Target, a GAF domain-containing protein from a Flavobacteriales bacterium: MNLASPPLRDLAERLLAEERAPGEGASDPPVARVCGKLGALLSKLAGAAGYRSLLSRALALAQVEAPALKTLHVLPDGKLIGFYEATEGTHKEEFARSEVALVAQLLGLLNTFIGEPLTLQLVKEAWPEIVLDPSSDSPKT

Starting design, a 72-residue minibinder: DEEERRRAETELYMIIYIRGFRELLEEYARLFEEDLSDEELDRRFDELEERARRRRESEEEFIRRILEELSR

Folding the sequences together gives this model.
């Protein structure tokens, strides 16, 4: 099953953009930071084991469409590893799409379990300055 | 006002969902420990996720009724 609807992929892209700050020589890709910020909040709500299992399922779903993610693993504390192999063997644009897939699947699982209103509230707590308009029906013009 | 009401609704959602959310994630963790084929494991996750969706929808209806009653 694919939980990553187009609106969720759009949201995932926005979150990843928030973590593409150029000021730190980032050793981790943006997807690791996005998952980490959500994970901190989710671990408080559901415990570290709960977050780990949720992230593991999101990773499995994303790996179906994004082979670059096949080298990633979720550690017991919820940390993603295996990025060196994934980035070394993958074009940057393909890896960026793979990051979107993973974050979108995680957001889709959250929507399934706790609904969109609470999911968006968690996003706003993790990124207080973000401008959220994913449920707007208004065209951007 | 509307911002204060939205915050209160979010807090009510958090209180009501937190136990159910934890229970569902414990079921996820148990599925990851089972010796199942990838295909069967995926089917079991799909069933669990569908049950979670139905539970969430039921809880949203319950919350809506509570908020409506408190507004009277």
């Amino acid at each position: 099953m694919n939980l990553a609807s187009p609106p969720l992929r759009d949201l995932a892209e926005r979150l990843l953009a928030e973590e593409r700050a150029p000021g730190e020589g980032a050793s981790d890709p943006p997807v690791a930071r996005v998952c980490g910020k959500l994970g901190a909040l989710l671990s408080k709500l559901a415990g570290a084991a709960g977050y780990r299992s949720l992230l593991s399922r999101a990773l499995a779903l994303a790996q179906v469409e994004a082979p670059a993610l096949k080298t990633l693993h979720v550690l017991p504390d919820g940390k993603l590893i295996g990025f060196y192999e994934a980035t070394e063997g993958t074009h940057k644009e393909e890896f960026a799409r793979s990051e979107v897939a993973l974050v979108a699947q995680l957001l889709g699982l959250l929507n399934t379990f706790i609904g969109e209103p609470l999911t968006l509230q968690l996003v706003k707590e993790a990124w207080p300055e973000i401008v959220l308009d994913p449920s707007s029906d208004s065209p951007k013009t | 006002d509307e911002e204060e009401r939205r915050r209160a609704e979010t807090e009510l959602y958090m209180i009501i969902y937190i136990r159910g959310f934890r229970e569902l994630l414990e079921e996820y963790a148990r599925l990851f420990e089972e010796d199942l084929s990838d295909e069967e494991l995926d089917r079991r996750f799909d069933e669990l996720e569908e049950r979670a969706r139905r539970r969430r929808e039921s809880e949203e209806e319950f919350i809506r009724r509570i908020l409506e009653e408190l507004s009277r």

The site lies along two largely helical stretches of the target, Leu42 to Arg57 and Leu109 to Gln121, with Gly115 in a loop. It mixes hydrophobic side chains with polar ones such as Ser53 and Arg57. All structures and binding outcomes here are computed predictions, not measurements. Each step makes swaps in the binder's working design, the best version so far, and is compared with it.

Consider F21L. Does it raise, lower or preserve binding? The prediction is that it lowers it. The binder's Phe21 nestles among target Leu42, Ala46, Phe113 and Ile114, and the variant cannot be placed with confidence. Leucine is hydrophobic too, but probably too small to span this patch.

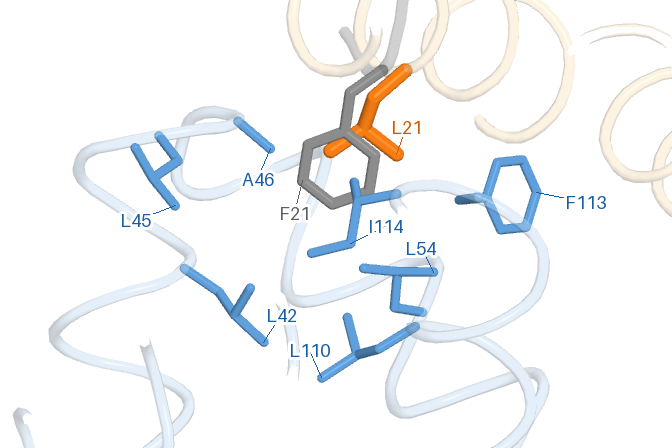
F21L near target Leu42, Ala46, Phe113 and Ile114, with the old side chain gray, the new one orange and target residues blue. These views use one predicted model apiece and draw its polar contacts as dashes; the description keeps to bonds found in a majority of the models.

Are L25F, D42S and A52L together a gain, a loss or a wash? A large predicted loss. Binder Leu25 lies against target Gly50, Leu54 and Phe113, Asp42 forms a salt bridge with target Arg57, and Ala52 meets target Phe113. Larger side chains at 25 and 52 may crowd the interface, but no reliable pose emerges to confirm it.

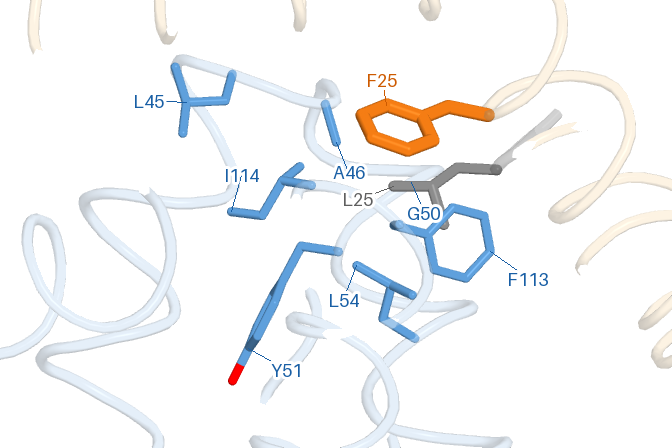
L25F near target Gly50, Leu54 and Phe113.

Do Y13T, F45L and E49F hurt binding? Yes, they are predicted to hurt it badly. Binder Tyr13 only grazes target Leu118, while Phe45 rests on target Arg57 and Glu49 pairs with its charge. The variant's placement is uncertain. Phenylalanine cannot form a salt bridge, though any of the swaps could contribute.

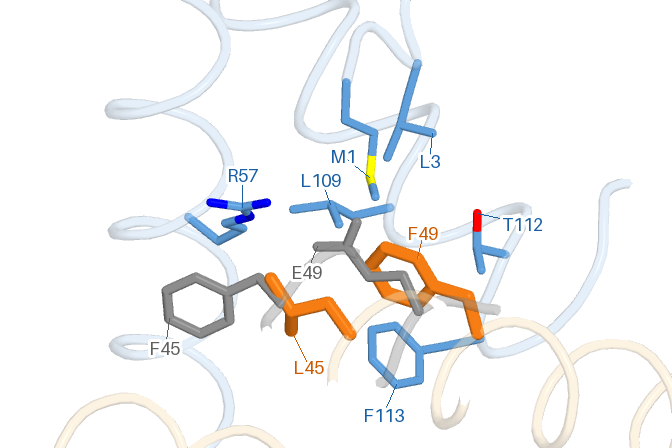
E49F and F45L near target Arg57 and Leu109.

Is the variant with L25I, Y28V and E60V worth pursuing? No, it is predicted to bind worse. Binder Tyr28 covers target Ser53, Leu54, Arg57 and Phe113, alongside Leu25, whereas Glu60 hardly reaches target Gly115. The new contacts are unresolved. Valine lacks the ring's reach, and both replacement types branch near the backbone, which suits helices less well.

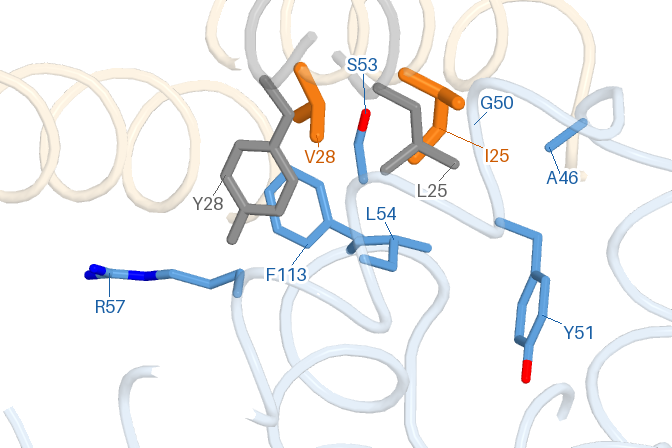
L25I and Y28V near target Ser53, Leu54, Arg57 and Phe113.

Should we worry about Y13F, F45L and D46S? No, they seem to leave predicted binding alone. The binder's Phe13 makes no lasting contact, its Leu45 still leans on target Arg57, and its Ser46 offers that arginine a hydrogen bond in place of a salt bridge. These substitutes appear adequate, but the working design stays.

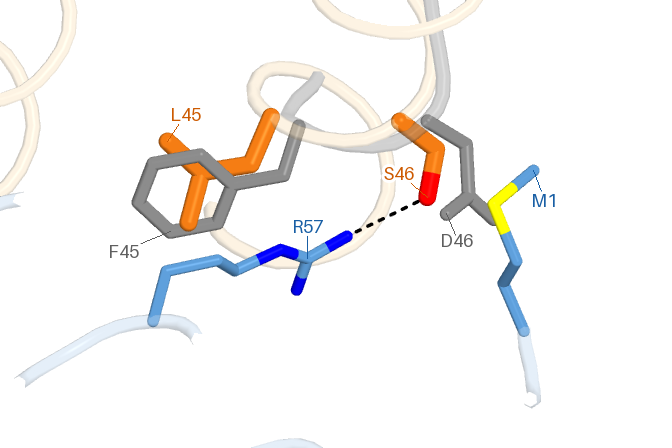
D46S and F45L near target Met1 and Arg57.

What affinity change is expected for E49L? A decrease. The binder's Glu49 pairs with target Arg57 and touches target Leu109, and the variant finds no dependable pose. Leucine might preserve the packing but cannot supply the charge, so this lone swap suggests that the salt bridge matters.

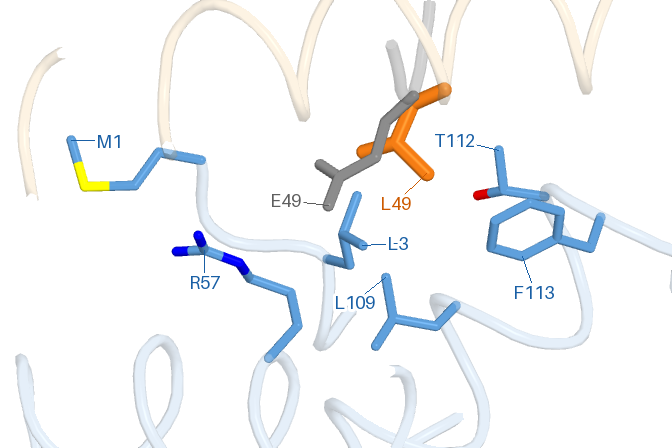
E49L near target Arg57 and Leu109.

Consider R22K, A29E and E49K. Does binding rise, fall or hold? It is predicted to fall. Binder Arg22 hydrogen-bonds to the backbone of target Leu45, and Ala29 just brushes target Ser53. The new arrangement is uncertain, but lysine at 49 would put a positive charge beside target Arg57, a plausible liability.

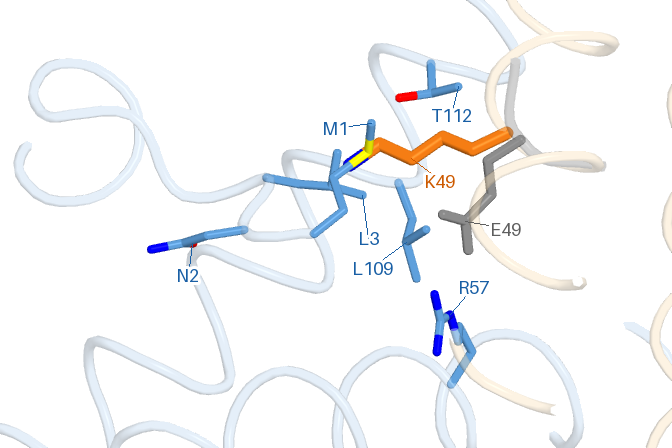
E49K near target Arg57 and Leu109, with the variant laid onto the earlier design's pose.

Gain, loss or wash for A29N, E49M and R56M? A heavy predicted loss. Besides changing the lightly engaged Ala29, this step removes the binder's Glu49 charge and its Arg56, which hydrogen-bonds to the backbone of target Asn111 and Thr112. Methionine is a poor substitute in either polar role, though without a trustworthy pose the blame cannot be divided.

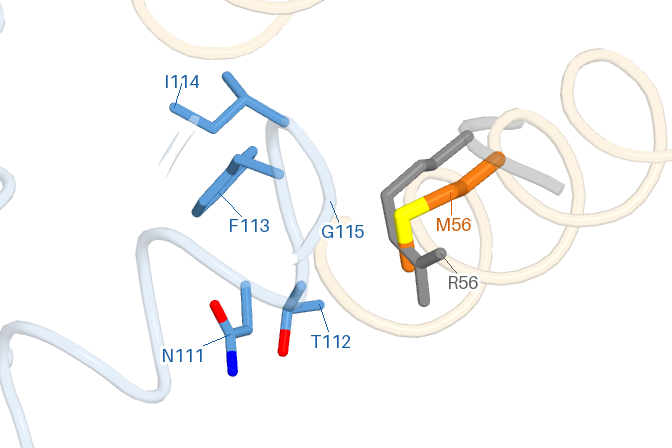
R56M near target Asn111, Thr112, Ile114 and Gly115.

Do Y28F, E49R and A52T hurt binding? Yes, according to the prediction. The binder keeps its ring at 28 without the hydroxyl, gains bulk at 52 beside target Phe113, and reverses the charge at 49. No convincing complex forms in the model. Repulsion from target Arg57 would fit the other results at 49.

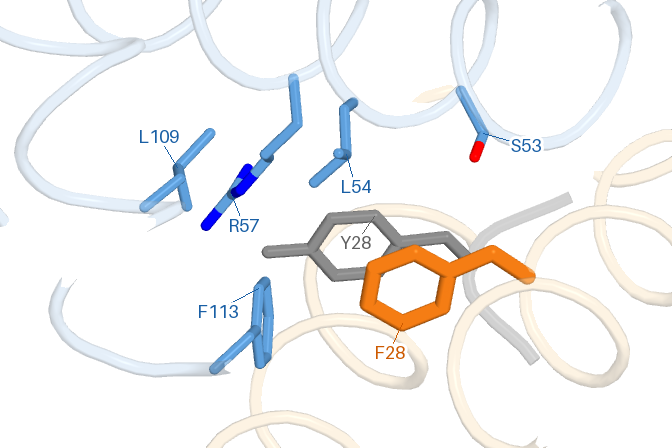
Y28F near target Ser53, Leu54, Arg57 and Phe113.

Are Y17I, R22W and R53S worth pursuing? Not for binding, which is predicted to stay about level. Binder Ile17 keeps the tyrosine's contact with target Ile114 and adds target Leu118. Trp22 still meets target Ala46 but loses the backbone hydrogen bond, and position 53 remains marginal. A small gain and loss may cancel.

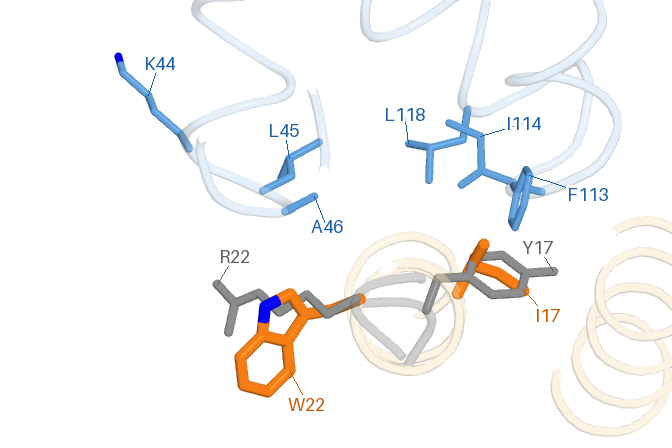
R22W and Y17I near target Leu45, Ala46, Ile114 and Leu118.

Is there cause for concern in L24S, D42N and R56Q? No, predicted binding improves greatly, and this becomes the working design. Binder Ser24 still touches target Phe113, while Asn42 gives up the salt bridge to target Arg57. Gln56 loses the arginine's backbone hydrogen bonds but lies against target Phe113, Ile114 and Gly115. Binder Leu48 now reaches target Phe113, and Tyr17 reaches target Leu118. Smaller side chains may let the helices settle closer, though no single swap can be credited.

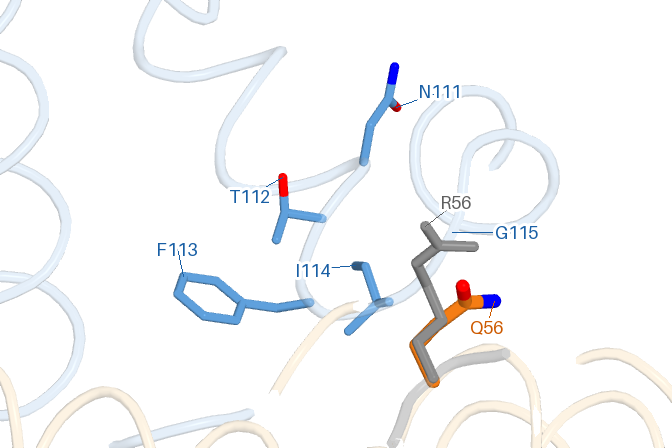
R56Q near target Phe113, Ile114 and Gly115.

What affinity change is expected for A29E alone? An increase, so it is carried forward. Where alanine scarcely met target Ser53, the binder's Glu29 packs against target Ala49 and hydrogen-bonds to the backbone of Gly50. Elsewhere, binder Tyr13 gains target Pro117 and Tyr17 loses target Leu118. The longer polar side chain probably helps, and its earlier showing beside R22K and E49K may have reflected those companions.

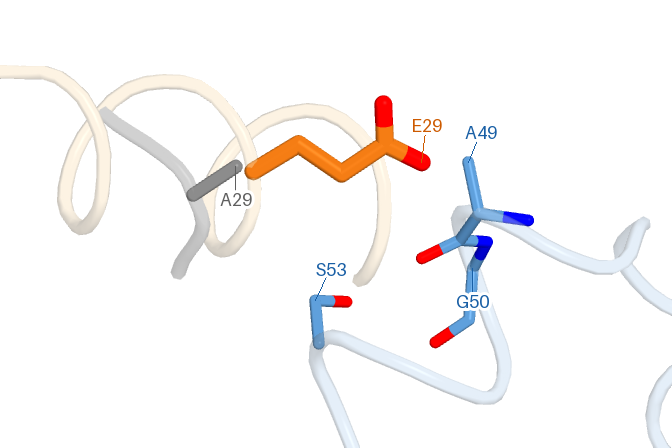
A29E near target Ala49, Gly50 and Ser53.

Consider D46F. Does it raise, lower or preserve binding? It preserves predicted binding, and the working design stands. Binder Phe46 keeps contact with target Met1 but drops the salt bridge to target Arg57. As with serine here, that bridge appears dispensable, perhaps because the binder's Glu49 remains.

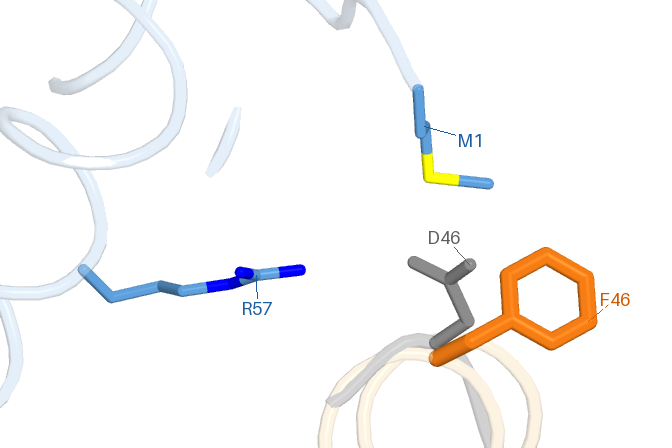
D46F near target Met1 and Arg57.

Are Y17L, F32R and E60M a gain, a loss or a wash? A predicted gain, and all three join the working design. Binder Leu17 contacts target Leu118 as well as Ile114. Arg32 replaces a ring lying on target Ser53, Ser56 and Arg57 with hydrogen bonds to Ser53, including its backbone. Met60 reaches target Pro117, where glutamate had no steady partner. Binder Glu29 also bonds to target Ser53, while Leu25 loses its backbone bond there. Each new side chain seems to match its neighbours' chemistry, but their separate contributions are unknown.

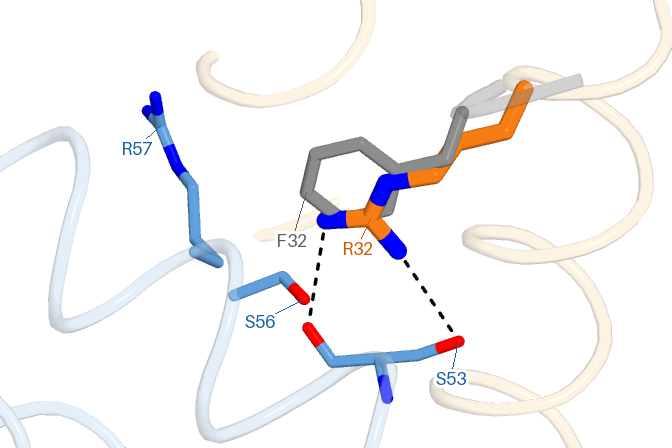
F32R near target Ser53, Ser56 and Arg57.

Do T10Q, I18A and F45E hurt binding? No, predicted binding is essentially unchanged, and they are set aside. Binder Gln10 meets target Gln121 more fully, Ala18 largely withdraws from target Leu45, and Glu45 adds a salt bridge to target Arg57. The added polar contact may merely offset lost hydrophobic packing.

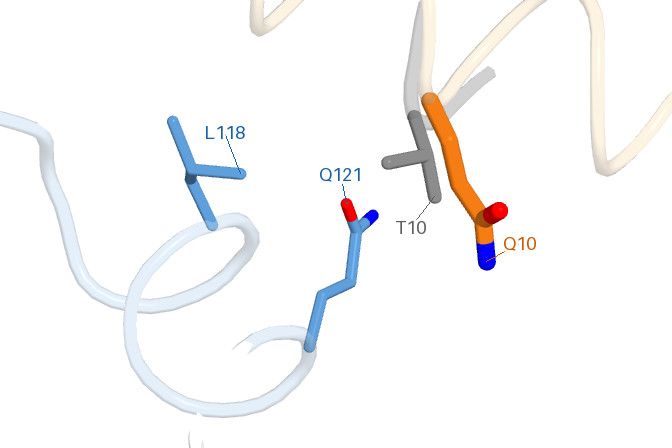
T10Q near target Leu118 and Gln121.

Is the variant with L17F, F21M and F45L worth pursuing? No, it is predicted to bind far worse. Binder Met21 keeps target Phe113 and Ile114 but loses Leu42, Ala46, Leu54 and Leu110. Binder Phe17 loses target Leu118, while position 45 stays on target Arg57. Given F21L, the missing ring at 21 is the likeliest cause, although it is not isolated here.

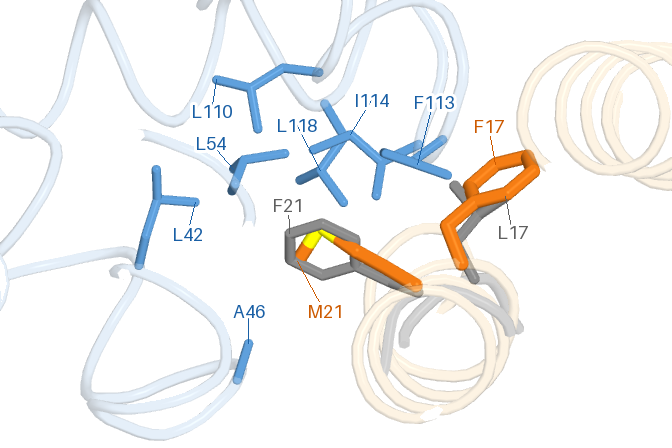
F21M and L17F near target Leu42, Leu54, Phe113, Ile114 and Leu118.

Should I18V worry us? No, predicted binding barely moves, and the working design is retained. Binder Val18 touches target Leu45 as isoleucine does, and Phe21 now meets it too. This position seems to tolerate a smaller hydrophobic side chain.

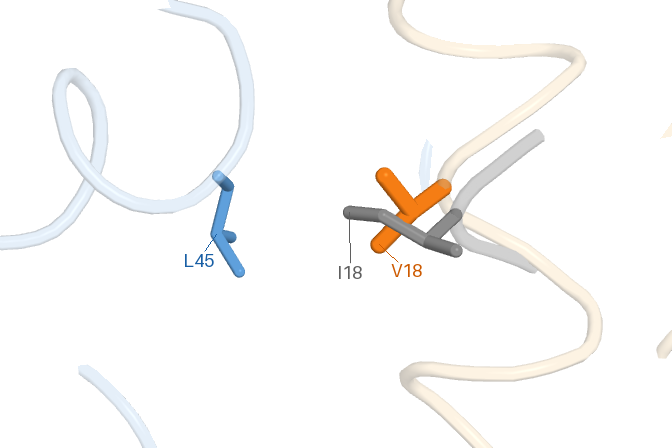
I18V near target Leu45.

What affinity change is expected for F45W? A decrease. Binder Trp45 still rests on target Arg57, but Arg32 loses its backbone bond to target Ser53 and comes near the like-charged target Arg52, while Gln56 loses packing against target Thr112. Since leucine and glutamate are tolerated at 45 in combinations, the bulkier ring may be shifting the binder.

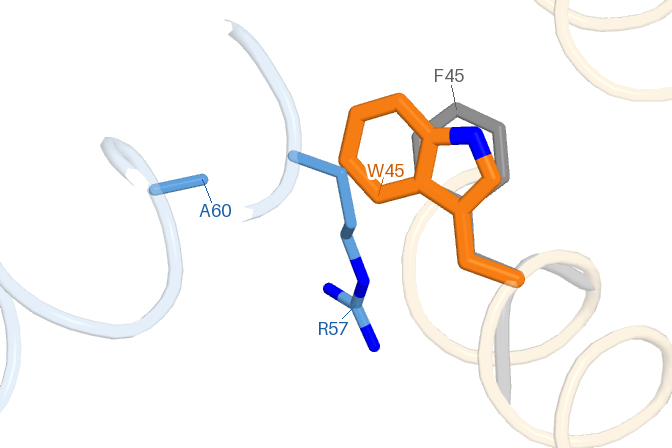
F45W near target Arg57 and Ala60.

The best design overall carries Y17L, L24S, A29E, F32R, D42N, R56Q and E60M. It has a confidently modelled interface and is predicted to bind far better than the start.

Final sequence: DEEERRRAETELYMIILIRGFRESLEEYERLREEDLSDEELNRRFDELEERARRRQESEMEFIRRILEELSR

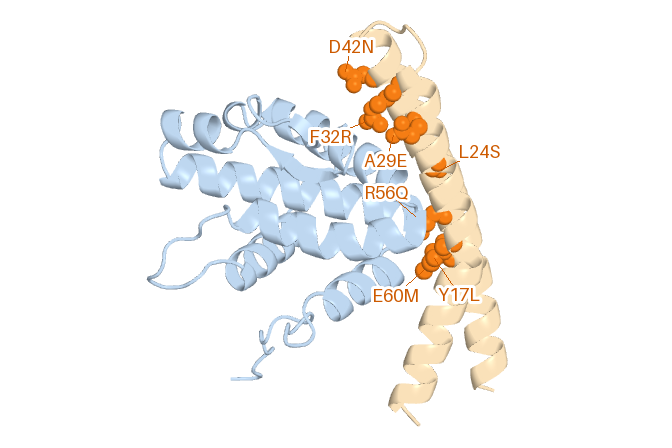
The final complex, with the target pale blue, the binder pale orange and side chains that differ from the start as orange spheres.

For this target, the predictions favor a hydrophobic centre built on binder Phe21, whose ring spans target Leu42, Ala46, Leu54, Leu110, Phe113 and Ile114. Binder Leu17, Leu25, Tyr28 and Ala52 surround it, and Met60 extends to target Pro117, though these are tested only in combinations. The same caveat applies to the smaller polar Ser24, Asn42 and Gln56.

At the polar edge, they favor binder Glu49 facing target Arg57, and Glu29 engaging target Arg52 and Ser53, with binder Arg32 also bonding to that serine. Binder positions 18 and 46 allow some latitude. The changes to avoid are replacing the ring at 21 with an aliphatic side chain, removing or reversing the charge at 49, and enlarging 45 to tryptophan.